A binder for this site on 1-deoxy-D-xylulose 5-phosphate reductoisomerase from Enterobacterales faces a mixed chemical problem. The surface is largely helical, and it places acidic and basic side chains beside exposed nonpolar ones. A partner has to cover the nonpolar groups without leaving nearby charges buried and unpaired. The binder here is a nanobody (VHH), and the target sequence may represent only one domain of the enzyme. All structures and binding outcomes described here are computed predictions, not measurements.

Target sequence: MKQLTILGSTGSIGCSTLDVVRHNPEHFRVVALVAGKNVTRMVEQCLEFSPRYAVMDDEASAKLLKTMLQQQGSRTEVLSGATSRLRYGSA

Starting nanobody sequence: DVQLQASGGGSVQAGGSLRLSCVASQNIENIPLMGWYRQVPGSQRERVALIGRGLLIYAGSVEGRFTISRDNAKNSIYLQMNNLKPEDSAVYYCRAINRGLYWGQGTQVTVSS

This is the structural model for those sequences.
């Protein structure tokens, strides 16, 4: 089982990568999805793949995604670019 | 596995209305997100409307004209399409997202000027 972080998950390359994961669920697990501002596509991807983390470019997009996912019962932790950089920098 | 059966497509003149139905093989109460997508030949499927728990999302091109709804007792979602335009012509698919990806069969909508 390979664990994946997918950068640009809502873009064409990211969606193609997720299509491979979708067709090979015994071989891959998505740990993190990282995207810019496409909150709607991220909500779809997070509910499909149940990643541990989802990262958006800014706090406004991250806050909106977090609210939508929580309303749908998702346990995915949502981070912003500023929040991720702080955690990444201190690690 | 969730099987989805879409119906209600057809031909109408511009300005007309259609109601699409999508019946699920299982109880939909626990499905966090469902929706309608459409596809014209040669293009990728595009999102039309999503419905979740306290969540409604519409494509800008259909907002104000289309209404998605959910009836848990009938295990169904619906798309009421009013003031139809020729650019709404497409194959419409229903979708369920619940730790996986499930699509229904398409139903054709054709809007003539």
């Amino acid at each position: 089982m390979k664990q994946l972080t997918i950068l640009g998950s809502t873009g064409s390359i990211g969606c193609s990568t997720l299509d491979v994961v979708r067709h090979n669920p015994e071989h891959f697990r998505v740990v993190a999805l990282v995207a810019g501002k496409n909150v709607t596509r991220m909500v779809e991807q997070c509910l499909e793949f149940s990643p541990r983390y989802a990262v958006m470019d800014d706090e406004a997009s991250a806050k909106l995604l977090k609210t939508m996912l929580q309303q749908q019962g998702s346990r995915t932790e949502v981070l912003s670019g500023a929040t991720s950089r702080l955690r990444y920098g201190s690690a | 596995d969730v099987q989805l059966q879409a119906s209600g497509g057809g031909s109408v003149q511009a300005g007309g209305s259609l109601r699409l139905s999508c019946v699920a093989s299982q109880n939909i109460e626990n499905i966090p997100l469902m929706g309608w997508y459409r596809q014209v030949p040669g293009s990728q499927r595009e999102r039309v409307a999503l419905i979740g728990r306290g969540l409604l999302i519409y494509a800008g091109s259909v907002e104000g004209r289309f209404t998605i709804s959910r009836d848990n007792a009938k295990n169904s979602i619906y798309l009421q399409m009013n003031n139809l335009k020729p650019e709404d012509s497409a194959v419409y698919y229903c979708r369920a997202i619940n730790r996986g990806l499930y699509w229904g069969q398409g139903t054709q909508v054709t809007v003539s000027s």

Numbering runs sequentially along each chain and follows no antibody scheme. In the starting model, the target's Glu44 is surrounded by the binder's Leu33, Tyr37, Arg47, Leu50, Arg95 and Ile97. The binder's CDR3 lies against the target's Leu47 and Glu48, while CDR2 reaches the target's Thr40, Met68 and Gln72. Every change is made in the binder, and each design is built from and compared with the running best, initially the starting sequence.

## Design 1: Leu33Phe and Arg99Phe

The predicted effect of Leu33Phe with Arg99Phe on affinity is strongly detrimental. In the starting design, Leu33 of CDR1 rests against the target's Glu44 and Leu47, and Arg99 of CDR3 forms a main-chain hydrogen bond with that same leucine. The variant cannot be placed reliably on the target. An aromatic ring may be too bulky at position 33, but the two changes cannot be separated, and neither is kept.

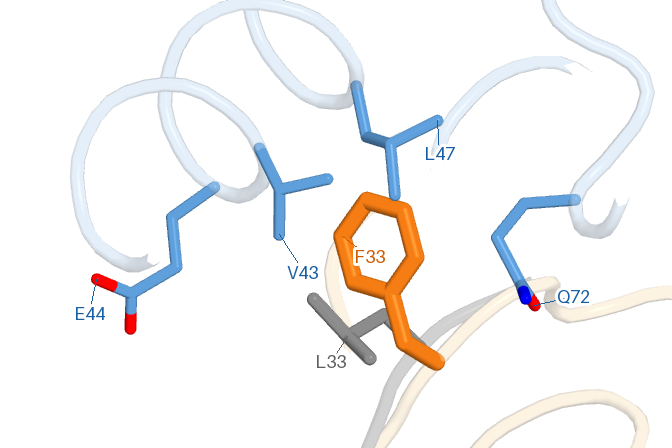
Leu33Phe, laid onto the earlier design's pose, with the old side chain in gray, the new one in orange and the target's Val43, Glu44, Leu47 and Gln72 in blue. Here and below, any dashes link polar atoms that lie close in one sampled model; the text counts only contacts that most of the models share.

## Design 2: Pro32Gln

Within the binder, Pro32Gln increases predicted affinity for the target. Pro32 in CDR1 only grazes the target's Leu47 and Gln72, whereas glutamine lies against Leu47 and hydrogen-bonds to the Gln72 backbone. Its longer side chain and polar tip plausibly suit a spot that offers both a nonpolar surface and an exposed backbone. A close approach between like charges, the binder's Arg95 and the target's Arg22, also disappears. This design becomes the running best.

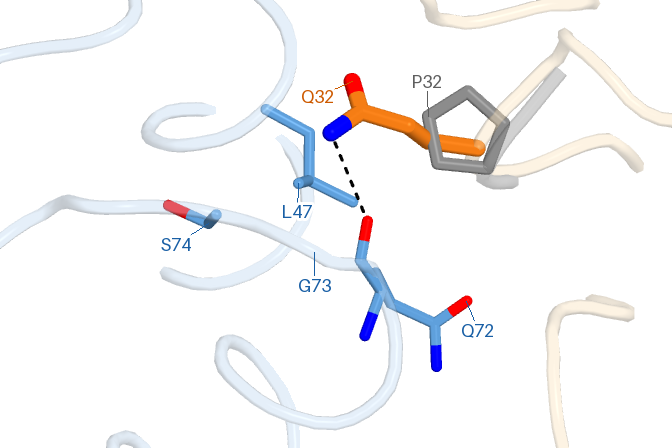
Pro32Gln beside the target's Leu47, Gln72, Gly73 and Ser74.

## Design 3: Gly100Thr

Modelled affinity following Gly100Thr turns out much lower. Gly100 in CDR3 forms a backbone-to-backbone hydrogen bond with the target's Glu48, and with threonine no dependable binding arrangement emerges. Glycine allows close approach and unusual backbone angles, which a β-branched residue may hinder in this version of the loop. Gly100 stays.

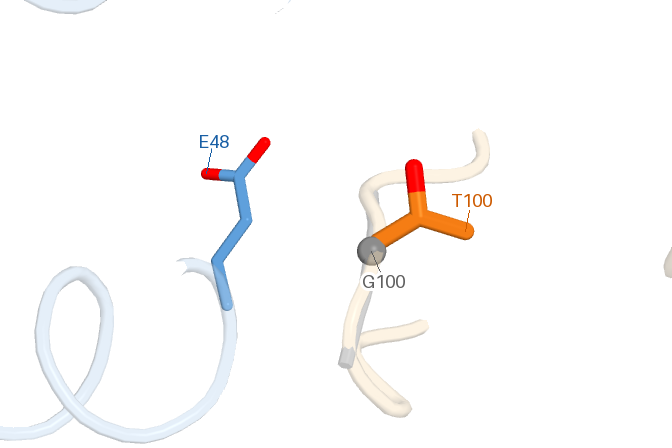
Gly100Thr beside the target's Glu48.

## Design 4: Leu101Ser

The prediction for Leu101Ser is a probable gain in affinity. Leu101 in CDR3 leans on the target's Arg22 and Glu48, while serine keeps only the Glu48 contact. The binder's Arg95 gains a salt bridge to Glu48, although it again comes close to the target's Arg22. A small polar residue seems to suit these charged surroundings better than leucine, perhaps by leaving room for the ion pair. Ser101 joins Gln32 in the running best.

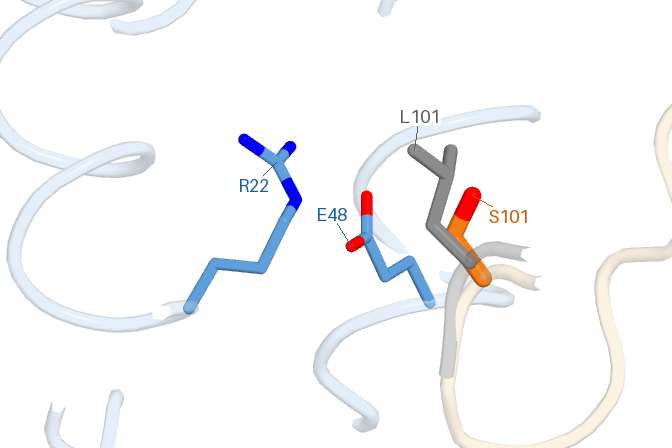
Leu101Ser beside the target's Arg22 and Glu48.

## Design 5: Leu50Ile and Ser101Leu

For this binder, Leu50Ile with Ser101Leu is predicted to hinder binding. Leu50 in CDR2 sits against the target's Glu44, but isoleucine only skims Glu44 and Thr40. Leucine at position 101 again touches the target's Arg22 and Glu48. The binder's Leu33 and Arg95 gain packing against Glu44, yet Arg95 moves away from Arg22 and loses its salt bridge to Glu48. Undoing the change from design 4 could explain the loss alone, so the role of Ile50 is unresolved. Both changes are dropped.

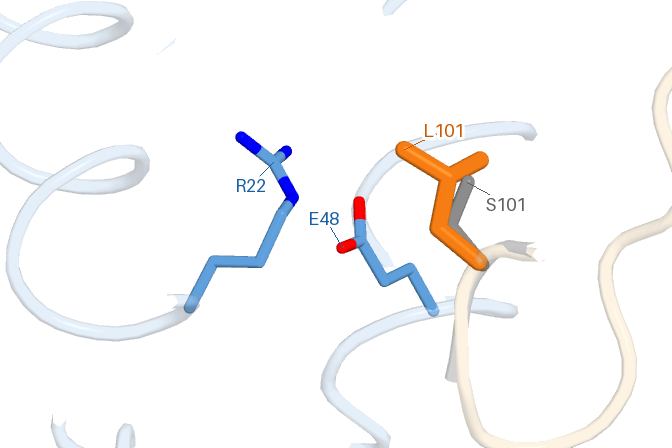
Ser101Leu beside the target's Arg22 and Glu48.

## Design 6: Gln32Tyr and Gly54Trp

When introduced together, Gln32Tyr and Gly54Trp are predicted to impair binding severely. Gln32 supplies packing against the target's Leu47 and a hydrogen bond to the Gln72 backbone, while Gly54 in CDR2 just brushes the target's Gln71. With both aromatics present, the binder's position on the target is uncertain. Either the loss of glutamine or the bulk of tryptophan could be responsible, and the running best stands.

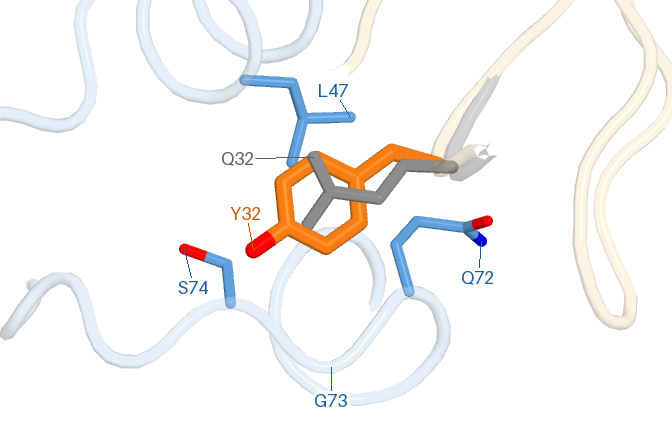
Gln32Tyr beside the target's Leu47, Gln72, Gly73 and Ser74.

## Design 7: Glu29Ser

No appreciable effect on affinity is expected from Glu29Ser. Position 29 lies in CDR1, but neither residue makes lasting contact with the target, which probably explains why removing the charge matters so little. Glu29 is retained.

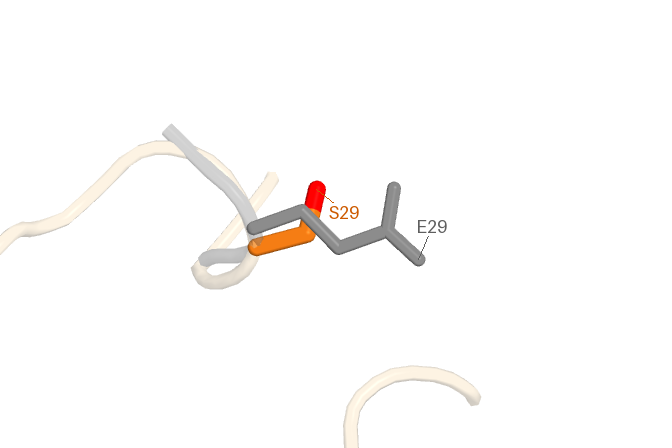
Glu29Ser, with no target residue close enough to be drawn.

## Design 8: Asn98Asp

Within the binder, Asn98Asp leaves predicted affinity essentially unaltered. Both residues make only glancing contact with the target's Leu47 from CDR3. They are nearly identical in shape, and the added negative charge finds no partner on the target. The change is not carried forward.

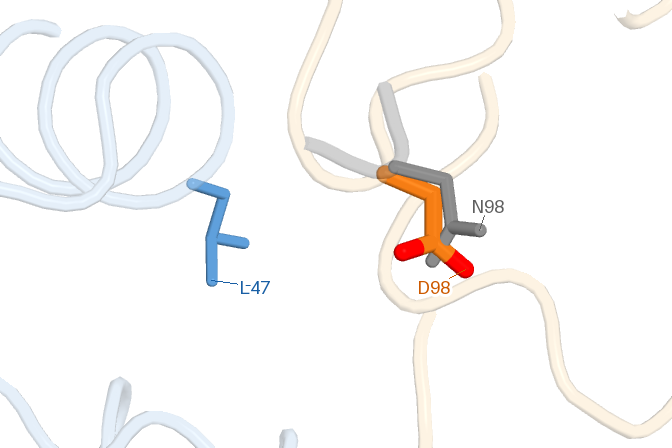
Asn98Asp beside the target's Leu47.

## Design 9: Asn98Asp and Arg99Gly

Computed affinity following Asn98Asp with Arg99Gly turns out about the same. Position 98 still only grazes the target's Leu47, and Gly99 keeps the main-chain hydrogen bond that Arg99 makes with that residue. Since Asn98Asp alone is neutral, the arginine side chain appears dispensable, as befits a contact made through the backbone. The running best is unchanged.

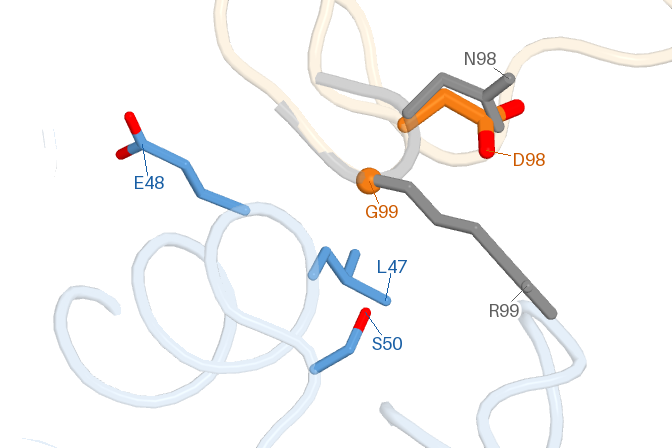
Arg99Gly and Asn98Asp beside the target's Leu47, Glu48 and Ser50.

## Design 10: Ile97Arg

The prediction for Ile97Arg is a probable large loss in affinity. Ile97 in CDR3 nestles against the target's Glu44, Leu47 and Glu48, and the arginine variant has no well-defined bound position. The glutamates might seem to invite a positive charge, but the binder's Arg95 already pairs with them. Position 97 more likely needs a compact hydrophobic group to cover Leu47 and the carbon stems of the glutamates. Ile97 stays.

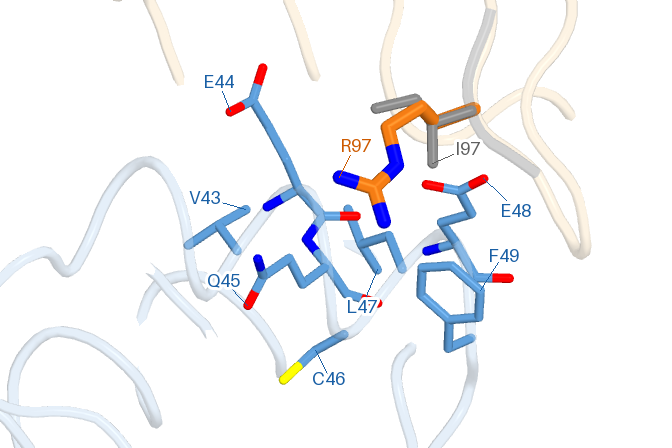
Ile97Arg, laid onto the earlier design's pose, beside the target's Val43 to Phe49, including Glu44, Leu47 and Glu48.

## Design 11: Asn98Ser and Arg99Gly

For this binder, Asn98Ser with Arg99Gly is predicted to help binding. Ser98 touches the target's Leu47 as lightly as asparagine does, and Gly99 preserves the backbone hydrogen bond to it. Elsewhere, the binder's Leu33 gains contact with the target's Glu44. Comparison with design 9 favors serine over aspartate when Gly99 is present, although Ser98 is not tested alone. The local contacts do not explain the gain, which may reflect how the loop settles. Both changes enter the running best.

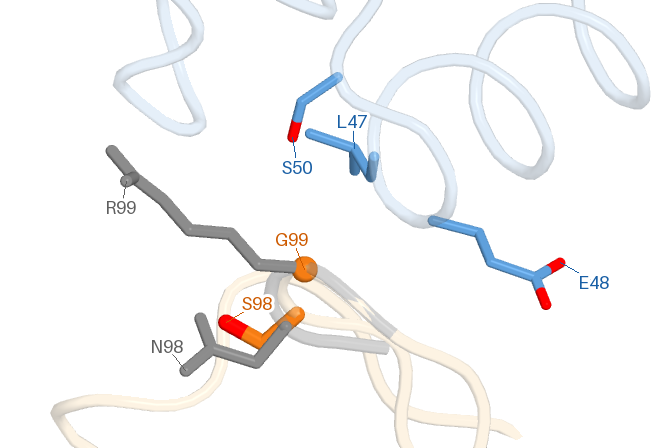
Arg99Gly and Asn98Ser beside the target's Leu47, Glu48 and Ser50.

## Design 12: Leu50Ser

When introduced into this binder, Leu50Ser impairs predicted binding. Serine scarcely reaches the target's Glu44, which leucine covers, and the binder's Leu33 also loses its contact there. The binder's framework Arg47 gains a hydrogen bond to the target's Thr40 and moves away from the target's Arg41, but these apparent benefits do not compensate. The likely cost is looser packing around Glu44, and Leu50 is retained.

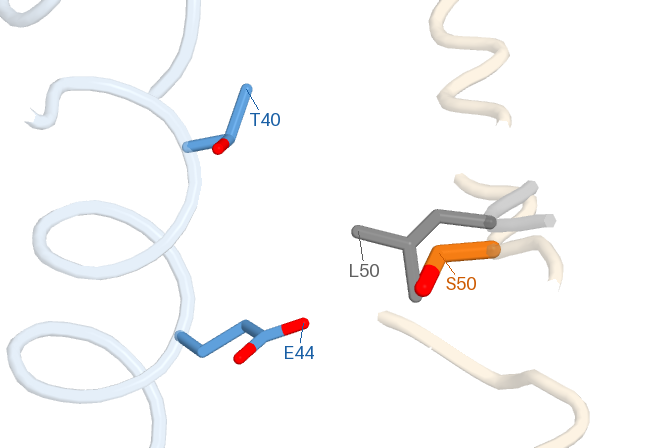
Leu50Ser beside the target's Thr40 and Glu44.

## Design 13: Leu55Ile and Gly100Asn

The expected effect of Leu55Ile with Gly100Asn on affinity is detrimental. In CDR2, Ile55 keeps leucine's contact with the target's Met68 and also reaches Gln72, while the binder's Gln32 and Arg53 gain contacts with the target's Gln72 and Gln71, respectively. Asn100, however, loses glycine's backbone hydrogen bond to the target's Glu48 and merely skims Leu47 and Glu48. That lost bond is a plausible cause, though the pairing prevents a firm assignment. Neither change is kept.

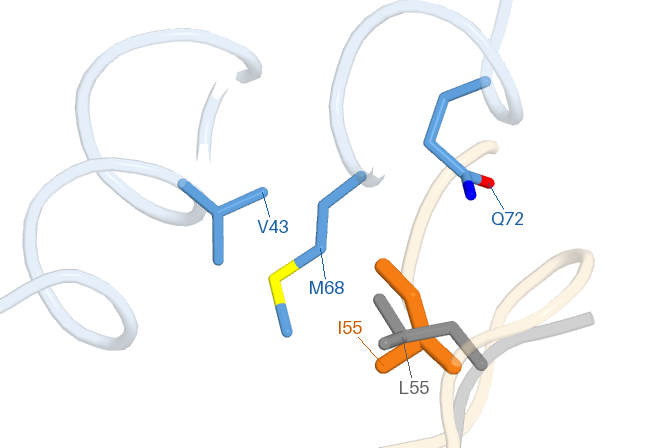
Leu55Ile beside the target's Val43, Met68 and Gln72.

## Design 14: Gln32Gly and Ile97Leu

Together, Gln32Gly and Ile97Leu sharply decrease the binder's predicted affinity. Gly32 gives up both the packing against the target's Leu47 and the hydrogen bond to Gln72, which it now only grazes. Leu97 still meets the target's Glu44 and Glu48 but, unlike isoleucine, misses Leu47. The binder's Leu33 also loses Glu44. Both changes withdraw cover from Leu47, suggesting that this hydrophobic contact matters, but their shares of the loss are unknown. Both are discarded.

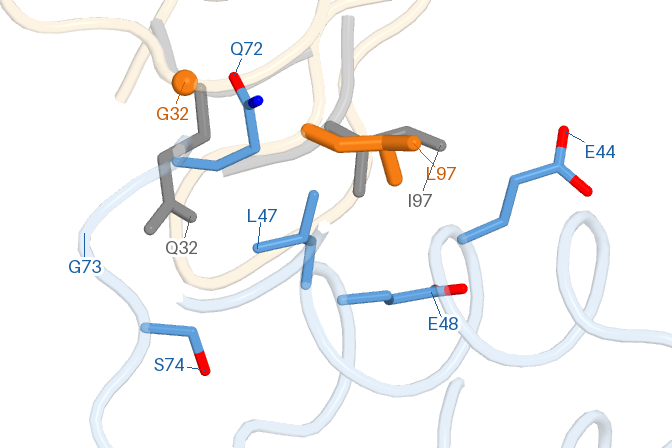
Ile97Leu and Gln32Gly beside the target's Glu44, Leu47, Glu48, Gln72, Gly73 and Ser74.

## Design 15: Leu55Met and Ile57Val

Modelled affinity following Leu55Met with Ile57Val turns out essentially unchanged. Methionine keeps the contact with the target's Met68 and extends to Val43, while the shorter valine, also in CDR2, retains little of isoleucine's contact with the target's Thr40. A small gain may offset a small loss, or both changes may simply be tolerated. The running best stands.

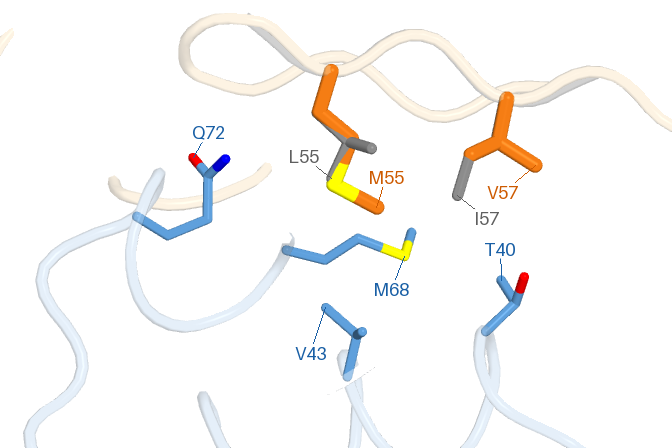
Leu55Met and Ile57Val beside the target's Thr40, Val43, Met68 and Gln72.

## Design 16: Leu50Tyr

The prediction for Leu50Tyr is a probable large loss in affinity. Tyrosine lies against the target's Glu44 just as leucine does, so the contacts do not account for the result. Taken with design 12, it suggests that position 50 needs a nonpolar side chain of about leucine's size, with serine too small and tyrosine too bulky. Leu50 stays.

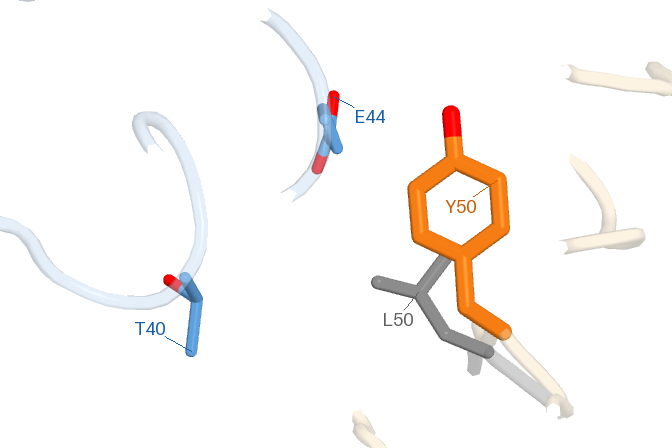
Leu50Tyr beside the target's Thr40 and Glu44.

## Design 17: Arg95His and Ser101Tyr

For this binder, Arg95His with Ser101Tyr is predicted to hinder binding greatly. Arg95 forms salt bridges with the target's Glu44 and Glu48 despite the nearby Arg22, and Ser101 rests against Glu48. The variant yields no trustworthy model of the complex. Histidine is shorter than arginine and mostly uncharged at neutral pH, while tyrosine adds bulk where serine outperforms leucine. Either could be responsible, and neither is adopted.

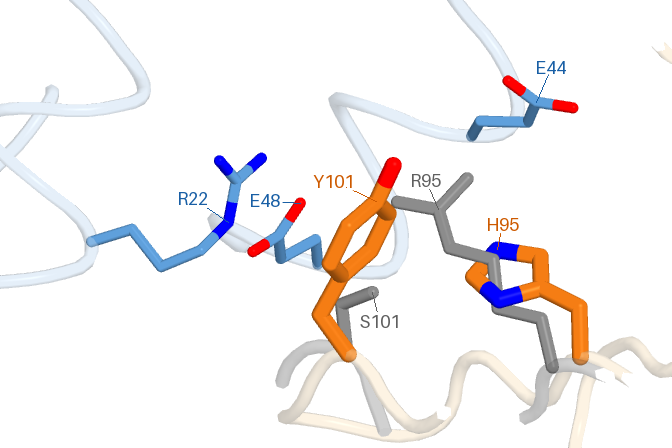
Ser101Tyr and Arg95His beside the target's Arg22, Glu44 and Glu48.

## Design 18: Ser101Gly

When introduced into this binder, Ser101Gly severely impairs predicted binding. Serine's contact with the target's Glu48 fades to a slight touch. The advantage of serine over leucine is therefore unlikely to come from smallness alone. A short side chain may be needed to meet Glu48, and a glycine following Gly99 and Gly100 may leave CDR3 too flexible. Ser101 is retained.

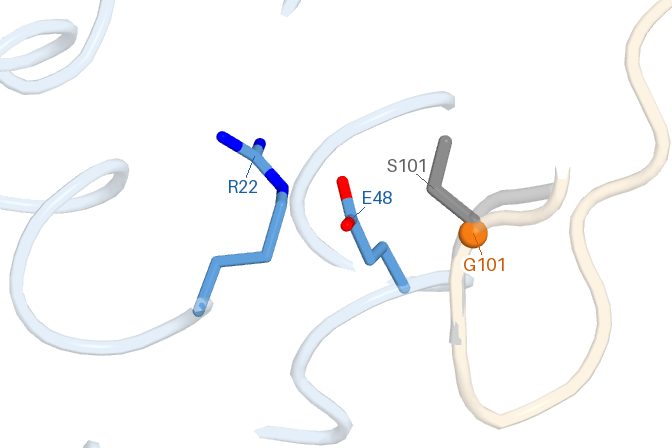
Ser101Gly beside the target's Arg22 and Glu48.

## Design 19: Leu55Trp and Gly100Thr

No net effect on affinity is expected from Leu55Trp with Gly100Thr. Where leucine meets only the target's Met68, tryptophan spreads over Val43, Met68, Gln71 and Gln72 and hydrogen-bonds to the Met68 backbone. The binder's Gln32 and Ile57 also gain contacts with the target's Gln72 and Met68, respectively. Thr100 loses the backbone bond to the target's Glu48 and only brushes Leu47 and Glu48. Given design 3, tryptophan may be offsetting a cost from threonine, but CDR3 has since changed and may now tolerate it better. The pair is not carried forward.

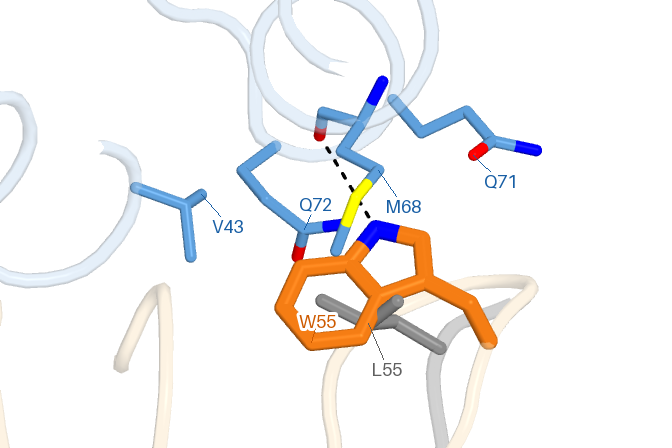
Leu55Trp beside the target's Val43, Met68, Gln71 and Gln72.

## The overall best design

Design 11 is the overall best, carrying Pro32Gln, Asn98Ser, Arg99Gly and Leu101Ser. Its interface is modelled with confidence, and its predicted binding is far better than that of the starting design.

Final nanobody sequence: DVQLQASGGGSVQAGGSLRLSCVASQNIENIQLMGWYRQVPGSQRERVALIGRGLLIYAGSVEGRFTISRDNAKNSIYLQMNNLKPEDSAVYYCRAISGGSYWGQGTQVTVSS

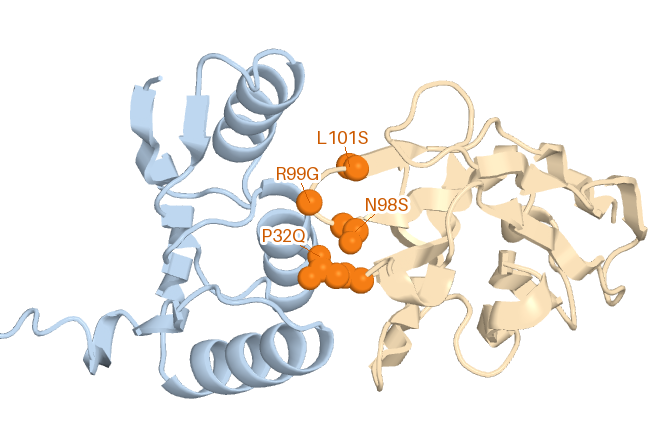
The whole final complex, with the target in pale blue, the binder in pale orange and the side chains that differ from the start as orange spheres.

## What the target wants from a binder

The predictions favor a close fit around the target's Glu44, Leu47 and Glu48. The binder's Arg47 and Arg95 supply salt bridges to Glu44, Tyr37 adds a hydrogen bond, and Arg95 also pairs with Glu48, although none of these positions is changed on its own. Medium-sized aliphatic side chains at binder positions 33, 50 and 97 provide the surrounding packing, with the clearest support for Leu50 and Ile97. Glutamine is favored at position 32, where it covers the target's Leu47 and bonds to the Gln72 backbone.

Further along CDR3, the models favor small residues: Ser98 together with Gly99, then Gly100 and Ser101. The glycines bond through their main chains to the target's Leu47 and Glu48. In CDR2, Arg53 makes a backbone hydrogen bond with the target's Gln72, and hydrophobic residues at positions 55 and 57 meet the target's Met68 and Thr40. Position 55 appears to have room for larger side chains, though no gain is established.

The predictions argue against arginine at binder position 97, serine or tyrosine at 50, and leucine or glycine at 101. They also counsel caution in replacing Gly100, uncovering the target's Leu47 or adding aromatic bulk near its glutamates.